The target is a predicted family 2 glycosyltransferase from Enterobacteriaceae.

Target sequence: MKMLNYKPLVSVLIPVYNAEKYIERSLNSIINQTYKNLEIIIINDGSTDRTLDIIRTFTDKRITVVNNEKNLKLIKTLNLGLNLCNGKYIARMDSDDISDPERISKQVEYLEYNEKCVACGSQVRYFSEDGKTKRFQFIAPENSNDILSRMYISSPMCHPSVMFRRDVILNNNLEFNKNYPDAEDYHFWYLLSKYGELHNLQEQLLNYRLSKTQITQTYNKIQRDSSEKIRALIFKDDCGFDANSENISSKEMKKLLQIASIKPGILVYFLKMRRKVDYLYLRIFMRSMFRNGLLNFAVVLKHTMRII

Starting minibinder sequence: MKISFDLFMELFQAIANALERTREEVDKVVARLEEKVKRDPGEDPEEARELLEEVKKLLYRYFKR

In silico complex, binder last:
């Protein structure tokens, strides 16, 4: 097995706000990475607790702390942080999660050997301090087509696990968009996908902290509304029509079918949007497309199970 | 080598809604799917049964403890 000898700079971007309970373990997990060529960019977004005091006890010379004058909120803080990063790669990290010791080295290795890949995430391991909070295991789709297929349904990457190429951000003026609050990461993955492949390493390289707030956020109206706008945007960009249109031409349906043969997540979105419009017509139209031998039922089902 | 279209649509909808159900709702969906596989599997009943078992594994993944 070849060893990767080139060790490019990685910027670890950590926005923090009132994280006094968690920041010490989170920051230690980055300091203690087996990959050493890091800059650690901490953006303190106007914390009012002991967060900044705790950060200042760290003497690691790779740490840069930038203090916002007030709480600017996550999107603006992330975008300010993007402009401060100097690494070939930017690794996202949340102030309450814990990265596995080899996370950065494994993501750098993947990106160095896969030049078409613009962003690399991982699976995550859930944990909580009290052990009482339980959730379904998020399963990140692995390859780019599965990720893009999932993107018609929901965010395909766990944000604090993602590393992406800085030059893609700079050359294309990419940023987290304030028009998609609570789903700005979902939209950001879509933007990145236009410039190359996306990938999720199947190893659990991040310990993702669960909280009661995260459980309540499953029903968050703002996140739901933002996500619906993102799904509609992606569908219209790819198909050229709105999924709930009353009149869909045969040309438009052929385009949808071509996409669905590779990325059947588009059918999940389409069916959900059509079920309240005209479900019987939808079934007849879908039956016609499958009868003509364009798609294999079992292949579509197995792919869909993989990406849900 | 193919399953019936109606079974395909039932399986596909079950998968598409997998993250939105309680355990009790999953039990009802599974019972419905088992009846559909018996009644209208299509041209390959063995493939229909194998697909149903894979779908059941997905549907119970979120409630397994």
């Amino acid at each position: 097995m070849k060893m990767l000898n080139y060790k490019p700079l990685v910027s670890v971007l950590i926005p923090v706000y009132n994280a006094e309970k968690y920041i010490e373990r989170s920051l230690n997990s980055i300091i203690n990475q087996t990959y050493k060529n890091l800059e650690i960019i901490i953006i303190n977004d106007g914390s009012t607790d002991r967060t900044l005091d705790i950060i200042r006890t760290f003497t690691d010379k790779r740490i840069t702390v930038v203090n916002n004058e007030k709480n600017l909120k996550l999107i603006k803080t992330l975008n300010l942080g993007l402009n401060l990063c100097n690494g070939k790669y930017i690794a996202r990290m949340d102030s309450d999660d814990i990265s596995d010791p080899e996370r950065i080295s494994k993501q750098v290795e993947y990106l160095e050997y896969n030049e078409k890949c613009v962003a690399c995430g991982s699976q995550v391991r859930y944990f909580s301090e009290d052990g009482k909070t339980k959730r379904f295991q998020f399963i990140a789709p692995e390859n780019s087509n599965d990720i893009l297929s999932r993107m018609y349904i929901s965010s395909p990457m766990c944000h604090p696990s993602v590393m992406f190429r800085r030059d893609v951000i700079l050359n294309n003026n990419l940023e987290f968009n304030k028009n998609y609050p609570d789903a700005e990461d979902y939209h950001f993955w879509y933007l990145l996908s236009k410039y190359g492949e996306l990938h999720n390493l199947q190893e659990q390289l991040l310990n993702y902290r669960l909280s009661k707030t995260q459980i309540t956020q499953t029903y968050n109206k703002i996140q739901r509304d933002s996500s619906e706008k993102i799904r509609a945007l992606i569908f219209k960009d790819d198909c050229g029509f709105d999924a709930n249109s009353e009149n869909i031409s045969s040309k438009e349906m052929k385009k949808l079918l071509q996409i669905a043969s590779i990325k059947p997540g588009i059918l999940v979105y389409f069916l959900k949007m059509r079920r309240k419009v005209d479900y019987l017509y939808l079934r007849i139209f879908m039956r016609s497309m499958f009868r003509n031998g364009l798609l294999n039922f079992a292949v579509v089902l197995k792919h869909t199970m993989r990406i849900i | 080598m193919k399953i019936s279209f109606d079974l395909f649509m039932e399986l596909f909808q079950a998968i598409a809604n997998a993250l939105e159900r309680t355990r009790e709702e999953v039990d009802k969906v599974v019972a419905r799917l088992e009846e559909k596989v018996k009644r209208d599997p299509g041209e390959d009943p063995e493939e229909a049964r194998e697909l149903l078992e894979e779908v059941k594994k997905l549907l119970y993944r979120y409630f397994k403890r």

All structures and outcomes described here are computed predictions, and none has been verified by measurement.

## Mutant 1: F5I+F12L+L58H

This mutant's affinity is estimated to be higher than the starting design's. In binder helix 1, the smaller Ile5 gives up target Phe290, while Leu12 keeps only target Val268, Leu301 and Thr304. In helix 3, His58 still rests on target Met305. The binder shifts, its Asp6 hydrogen-bonding to target Tyr279 and its Glu10 pairing with target Arg275. Smaller side chains may allow better seating, though no mutation is isolated. This becomes the working design.

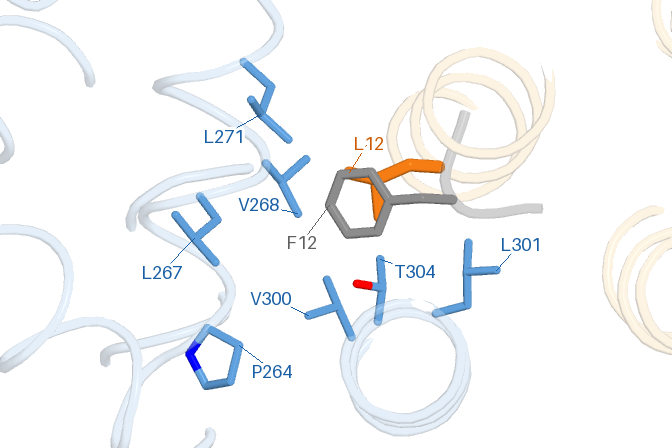
F12L near target Val268, Leu301 and Thr304, with the old side chain gray, the new one orange and target residues blue. These views use one predicted model apiece and draw its polar contacts as dashes; the description keeps to bonds found in a majority of the models.

## Mutant 2: A18V+Y62H+F63Y

This combination is worth a look because it improves predicted binding. In the binder's tail, His62 keeps tyrosine's hydrogen bond to the target's Ile308 backbone, adds others to the Phe136 and Gln137 backbone, and leans on Ile139. Binder Val18 and Tyr63 only graze the target, so the new hydrogen bonds are a plausible explanation. All three mutations carry forward.

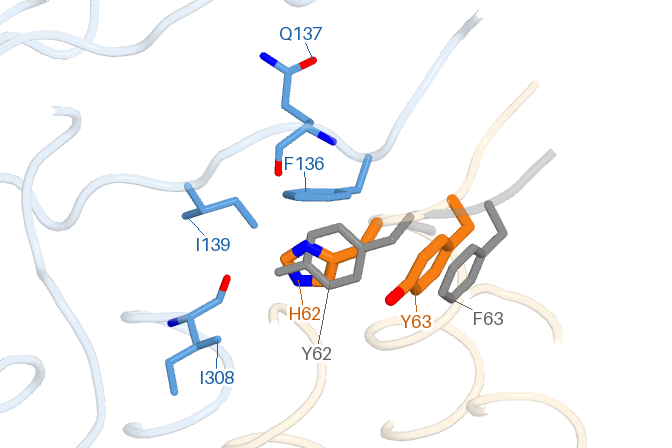
Y62H+F63Y beside target Phe136, Gln137, Ile139 and Ile308.

## Mutant 3: I3S+L51D+E54R

Carrying these mutations, the binder is predicted to be far weaker than the working design, and it cannot be placed reliably. Previously, binder Ile3 lay against target Phe297, Leu51 brushed target Leu301, and Glu54 rested on target Met305. Serine and aspartate probably suit these greasy neighbors poorly, although the charge reversal could also matter.

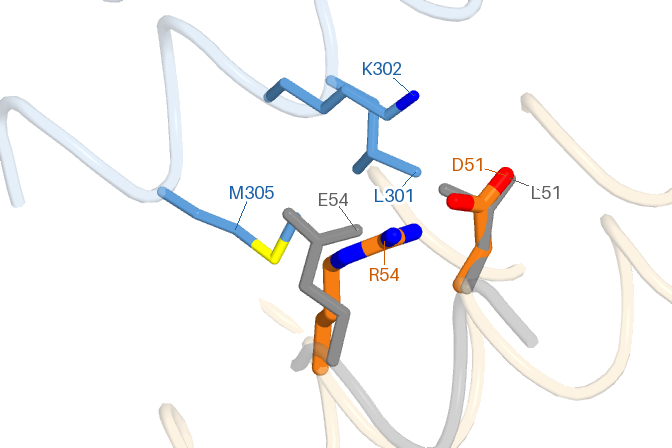
L51D+E54R near target Leu301, Lys302 and Met305.

## Mutant 4: F8E+E10I+Q13W

Predicted affinity goes down sharply, leaving no trustworthy pose. Binder Phe8 had nestled among target Leu271, Met286, Phe297, Val300 and Leu301, where burying glutamate's charge should be costly. Isoleucine also cannot replace Glu10's salt bridge to target Arg275, and tryptophan adds bulk where Gln13 met target Lys272.

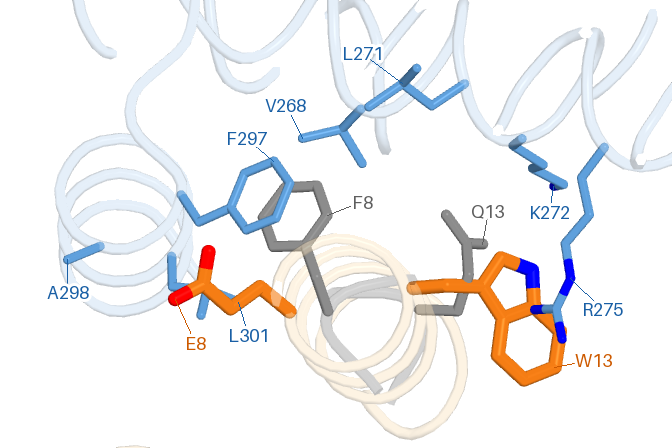
F8E+Q13W laid onto the earlier pose, near target Leu271, Lys272, Phe297 and Leu301.

## Mutant 5: M9V+V55Y+H62S

In predicted binding, this is a large step backward, and the bound arrangement is uncertain. Valine may be too short to follow binder Met9 to target Leu271, Arg275 and Met286. Tyrosine may crowd target Met305 where Val55 fitted, and serine may forfeit His62's packing against target Ile139.

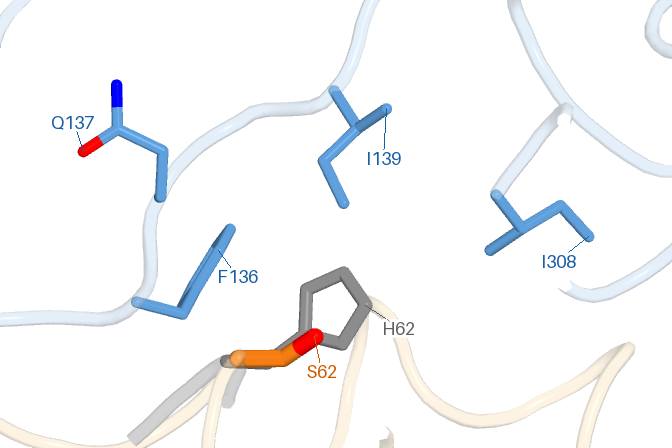
H62S laid onto the earlier pose, beside target Phe136, Gln137, Ile139 and Ile308.

## Mutant 6: H62N

The H62N mutant's affinity is estimated to exceed the working design's. The small, polar asparagine trades histidine's contacts for a hydrogen bond to the backbone of target Arg135 and packing against Gln137. Meanwhile, binder Val18, His58 and Arg61 all settle against target Phe136. This lone mutation earns the credit, perhaps by letting its neighbors gather around that ring, and it joins the working design.

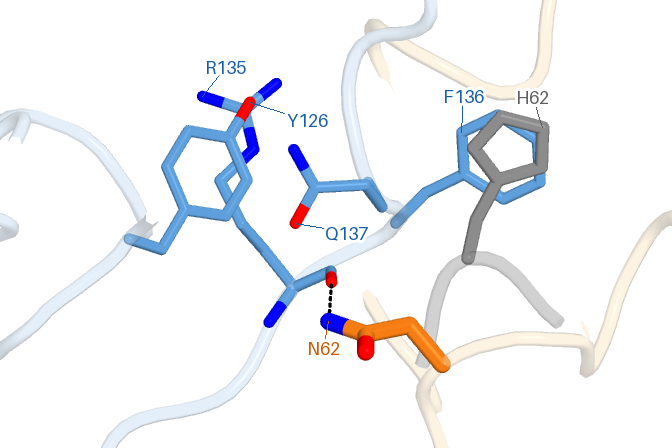
H62N with the old binder laid onto the new pose, near target Arg135, Phe136 and Gln137.

## Mutant 7: K64R

K64R is worth a look because it leaves predicted binding about the same. Neither lysine nor arginine makes lasting contact with the target from this tail position, and the charge is conserved. The working design keeps Lys64.

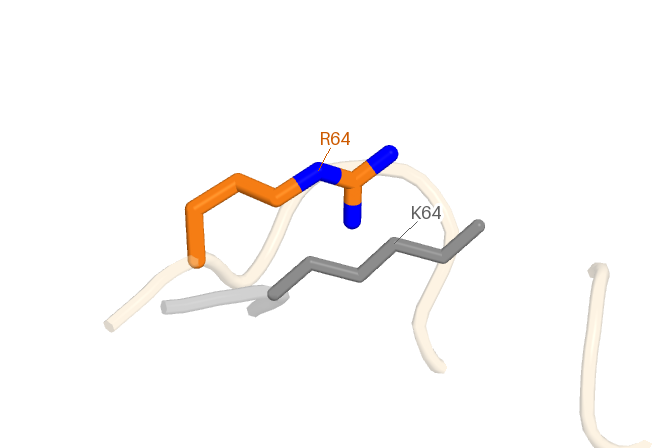
K64R, with no target residue close enough to draw.

## Mutant 8: F8V+Q13K+V18L

With these mutations, the binder is expected to be much weaker than the working design, and no dependable pose emerges. Valine probably underfills the space binder Phe8 occupied among target Met286, Phe297, Val300 and Leu301. The changes beside target Lys272 (Q13K) and Phe136 (V18L) may contribute too.

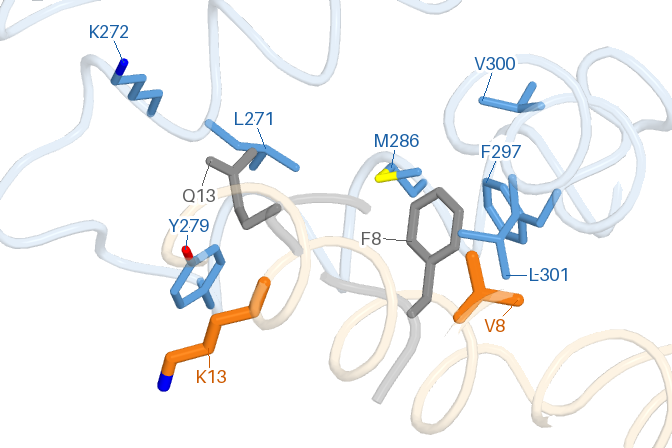
F8V+Q13K near target Lys272, Met286, Phe297 and Leu301.

## Mutant 9: Q13K+E25D

Predicted affinity goes down. Binder Lys13 loses glutamine's contact with target Lys272 and may be repelled by that like charge. Position 25, in binder helix 2, has no steady contact before or after. Farther away, binder His58 leaves target Phe136, and Tyr63 leaves target Lys134 and Arg135.

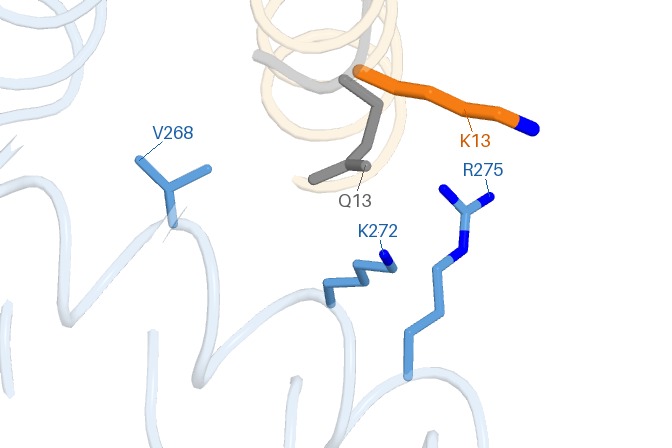
Q13K near target Val268, Lys272 and Arg275.

## Mutant 10: H58A+R61I

In modelled binding, this pair is a major step backward, with no reliable placement. Binder His58 had bridged target Phe136 and Met305. Arg61 had lain against target Phe136 and Ile139 while hydrogen-bonding to the Gln137 and Ile308 backbone. Alanine likely lacks the reach, and isoleucine's side chain cannot donate hydrogen bonds.

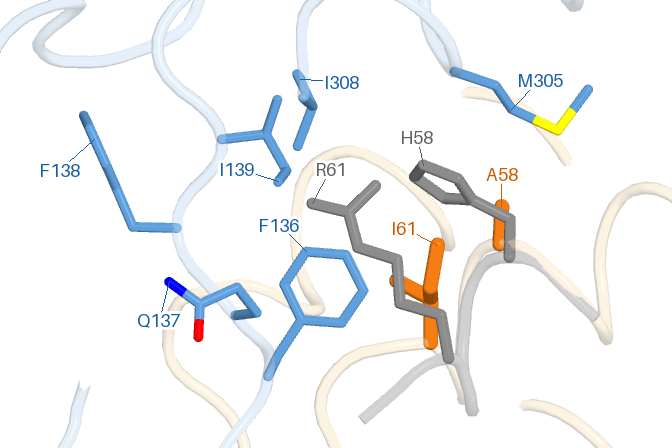
H58A+R61I laid onto the earlier pose, near target Phe136, Gln137, Met305 and Ile308.

## Mutant 11: E20D+R61M

This mutant's affinity is estimated to be far below the working design's. Binder Met61 still touches target Phe136 but loses Ile139 and arginine's hydrogen bonds to the target backbone. Binder Asp20 gives up only a glancing contact with target Arg224. Together with mutant 10, this suggests that Arg61's polar tip matters.

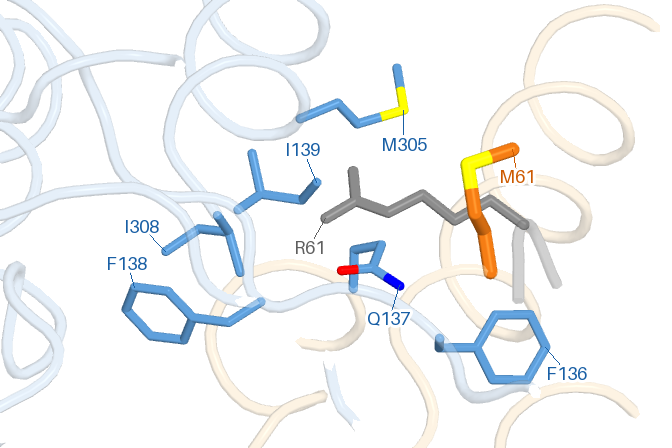
R61M beside target Phe136, Gln137, Ile139 and Ile308.

## Mutant 12: L12V+L19V+V55L

These swaps deserve attention because they badly impair predicted binding. Shortening binder Leu12 loses target Val300 and Leu301. Shortening Leu19 loses target Phe138 and a hydrogen bond to Arg135, and loosens contact with Phe136 and Ile308. The longer Leu55 only skims target Met305. Everything stays hydrophobic, so shape is the likely problem.

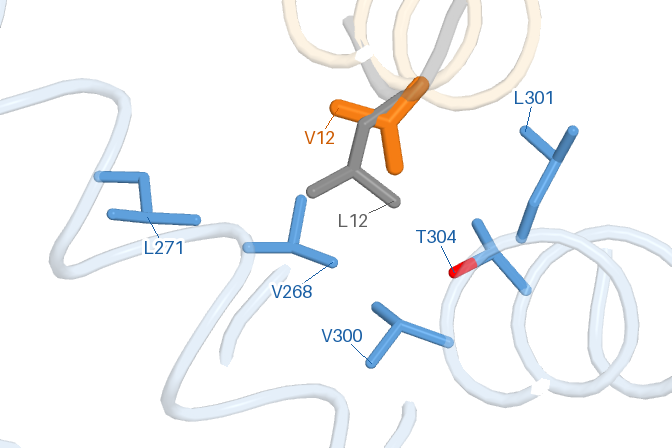
L12V near target Val268, Val300, Leu301 and Thr304.

## Mutant 13: I3W+V18L+L19W

Carrying these larger side chains, the binder is predicted to be far weaker than the working design. Its Trp3 scarcely meets target Phe297, while Leu18 retains target Phe136. Trp19 reaches target Ser154 but loses Phe138 and the Arg135 hydrogen bond. Binder His58 and Tyr63 also lose contacts with the target's Phe136 loop, suggesting that bulk displaces them.

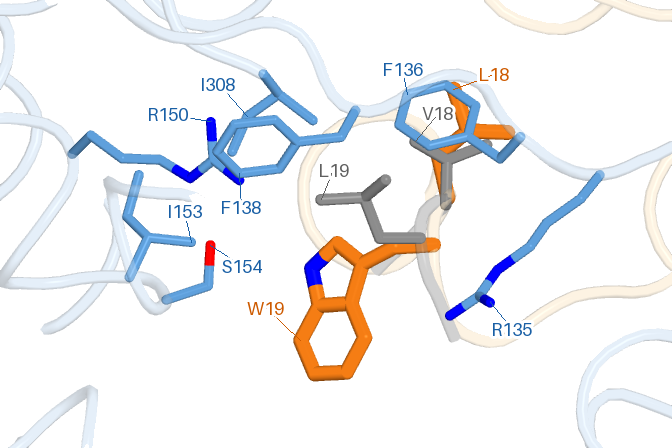
V18L+L19W near target Arg135, Phe136, Phe138 and Ser154.

## Mutant 14: F8N+E54R+V55S

Predicted affinity falls steeply. Of phenylalanine's hydrophobic partners, binder Asn8 retains only target Phe297. Ser55 loosens the contact with target Met305, and Arg54 remains marginal, as glutamate was. Small polar side chains probably leave this nonpolar surface poorly covered.

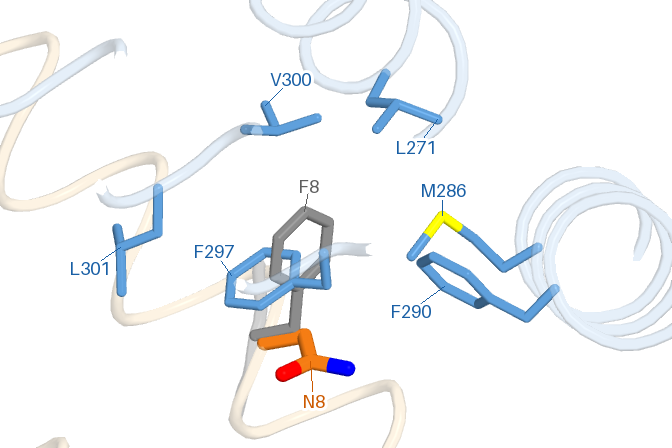
F8N near target Met286, Phe297, Val300 and Leu301.

## Mutant 15: Q13D+A16V

In predicted binding, this pair improves on the working design. Where binder Ala16 only brushed the target, valine fits against target Ile153 and Lys272. Binder Met1 and Glu20 also gain target Arg287 and Tyr219, respectively. Asp13, like Lys13 earlier, has no steady contact, but its negative charge may better suit nearby target Lys272 and Arg275. Either mutation could be responsible, and both carry forward.

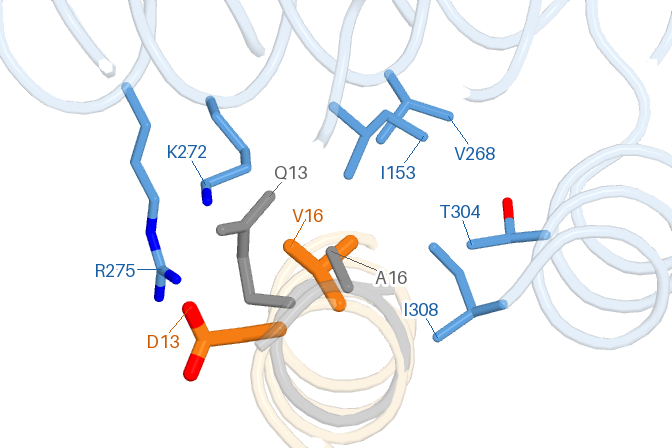
Q13D+A16V near target Ile153, Val268, Lys272 and Arg275.

## Mutant 16: D6Y+L51F

This mutant's affinity is estimated to be much lower than the working design's. Binder Asp6 had a salt bridge to target Arg283 and a hydrogen bond to Tyr279. Tyrosine touches both and hydrogen-bonds to Arg283, but carries no charge. Binder Phe51 keeps target Ala298 and Leu301, while Val16 loses target Lys272. The missing salt bridge is a plausible cause.

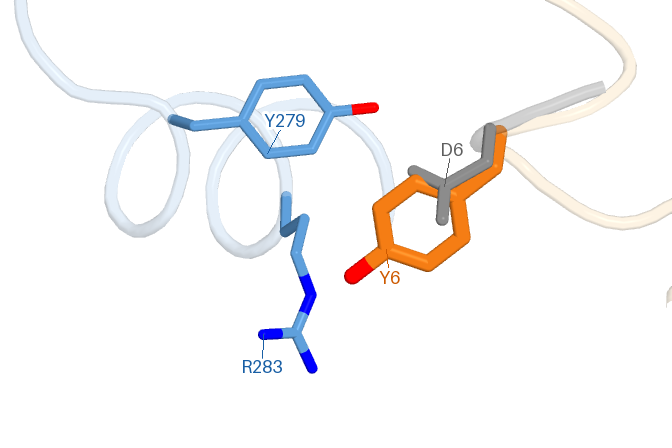
D6Y beside target Tyr279 and Arg283.

## Mutant 17: I5L+F8M+H58W

This combination merits a look because it greatly impairs predicted binding. Binder Leu5 trades target Phe297 for Leu282, and Met8 reaches only target Phe290 and Phe297. Binder Asp6 also loses its salt bridge. Trp58 adds target Ile308 and a hydrogen bond to the Met305 backbone, but these gains apparently cannot offset the losses along helix 1.

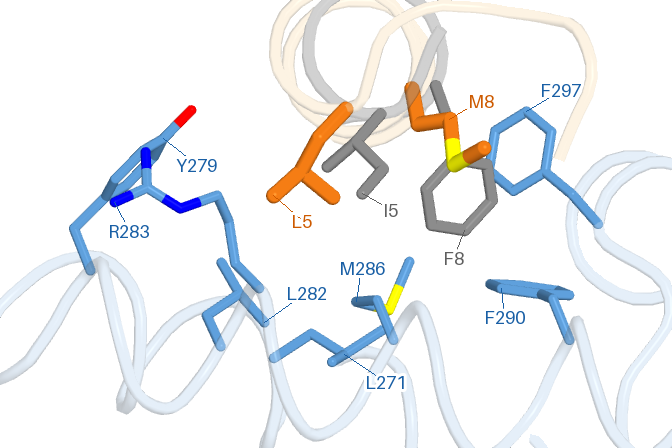
I5L+F8M near target Leu282, Met286, Phe290 and Phe297.

## What the target wants

The best design is mutant 15, predicted to bind far better than the start. It carries F5I+F12L+Q13D+A16V+A18V+L58H+Y62N+F63Y.

Final sequence: MKISIDLFMELLDAIVNVLERTREEVDKVVARLEEKVKRDPGEDPEEARELLEEVKKHLYRNYKR

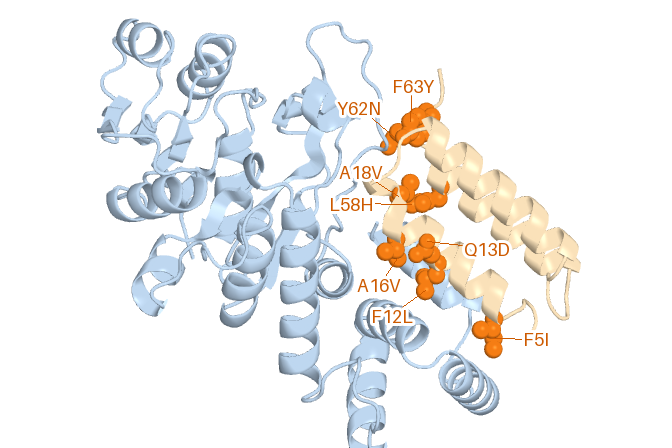
The final complex, with the target pale blue, the binder pale orange and side chains that differ from the start as orange spheres.

The predictions favor a closely fitted hydrophobic face on binder helix 1. Phe8 lies among target Leu271, Met286, Phe297, Val300 and Leu301, and every mutant replacing it fares much worse, though always with other mutations present. Medium-sized nonpolar side chains suit the rest of this face: Ile5, Met9, Leu12, Ile15, Val16 and Leu19, supported by Leu51 and Val55 from helix 3.

At one end, the predictions favor an acidic binder Asp6 against target Arg283 and Tyr279. At the other, they favor binder Val18, Leu19, His58, Arg61 and Asn62 gathered around target Phe136, with arginine hydrogen-bonding to the target backbone. Asn62 is the only gain traced to a single mutation.

The combined mutants argue against polar or undersized residues on the binder's hydrophobic face, very bulky ones at positions 3 and 19, a positive charge at 13, and removing the charged groups at 6 and 61.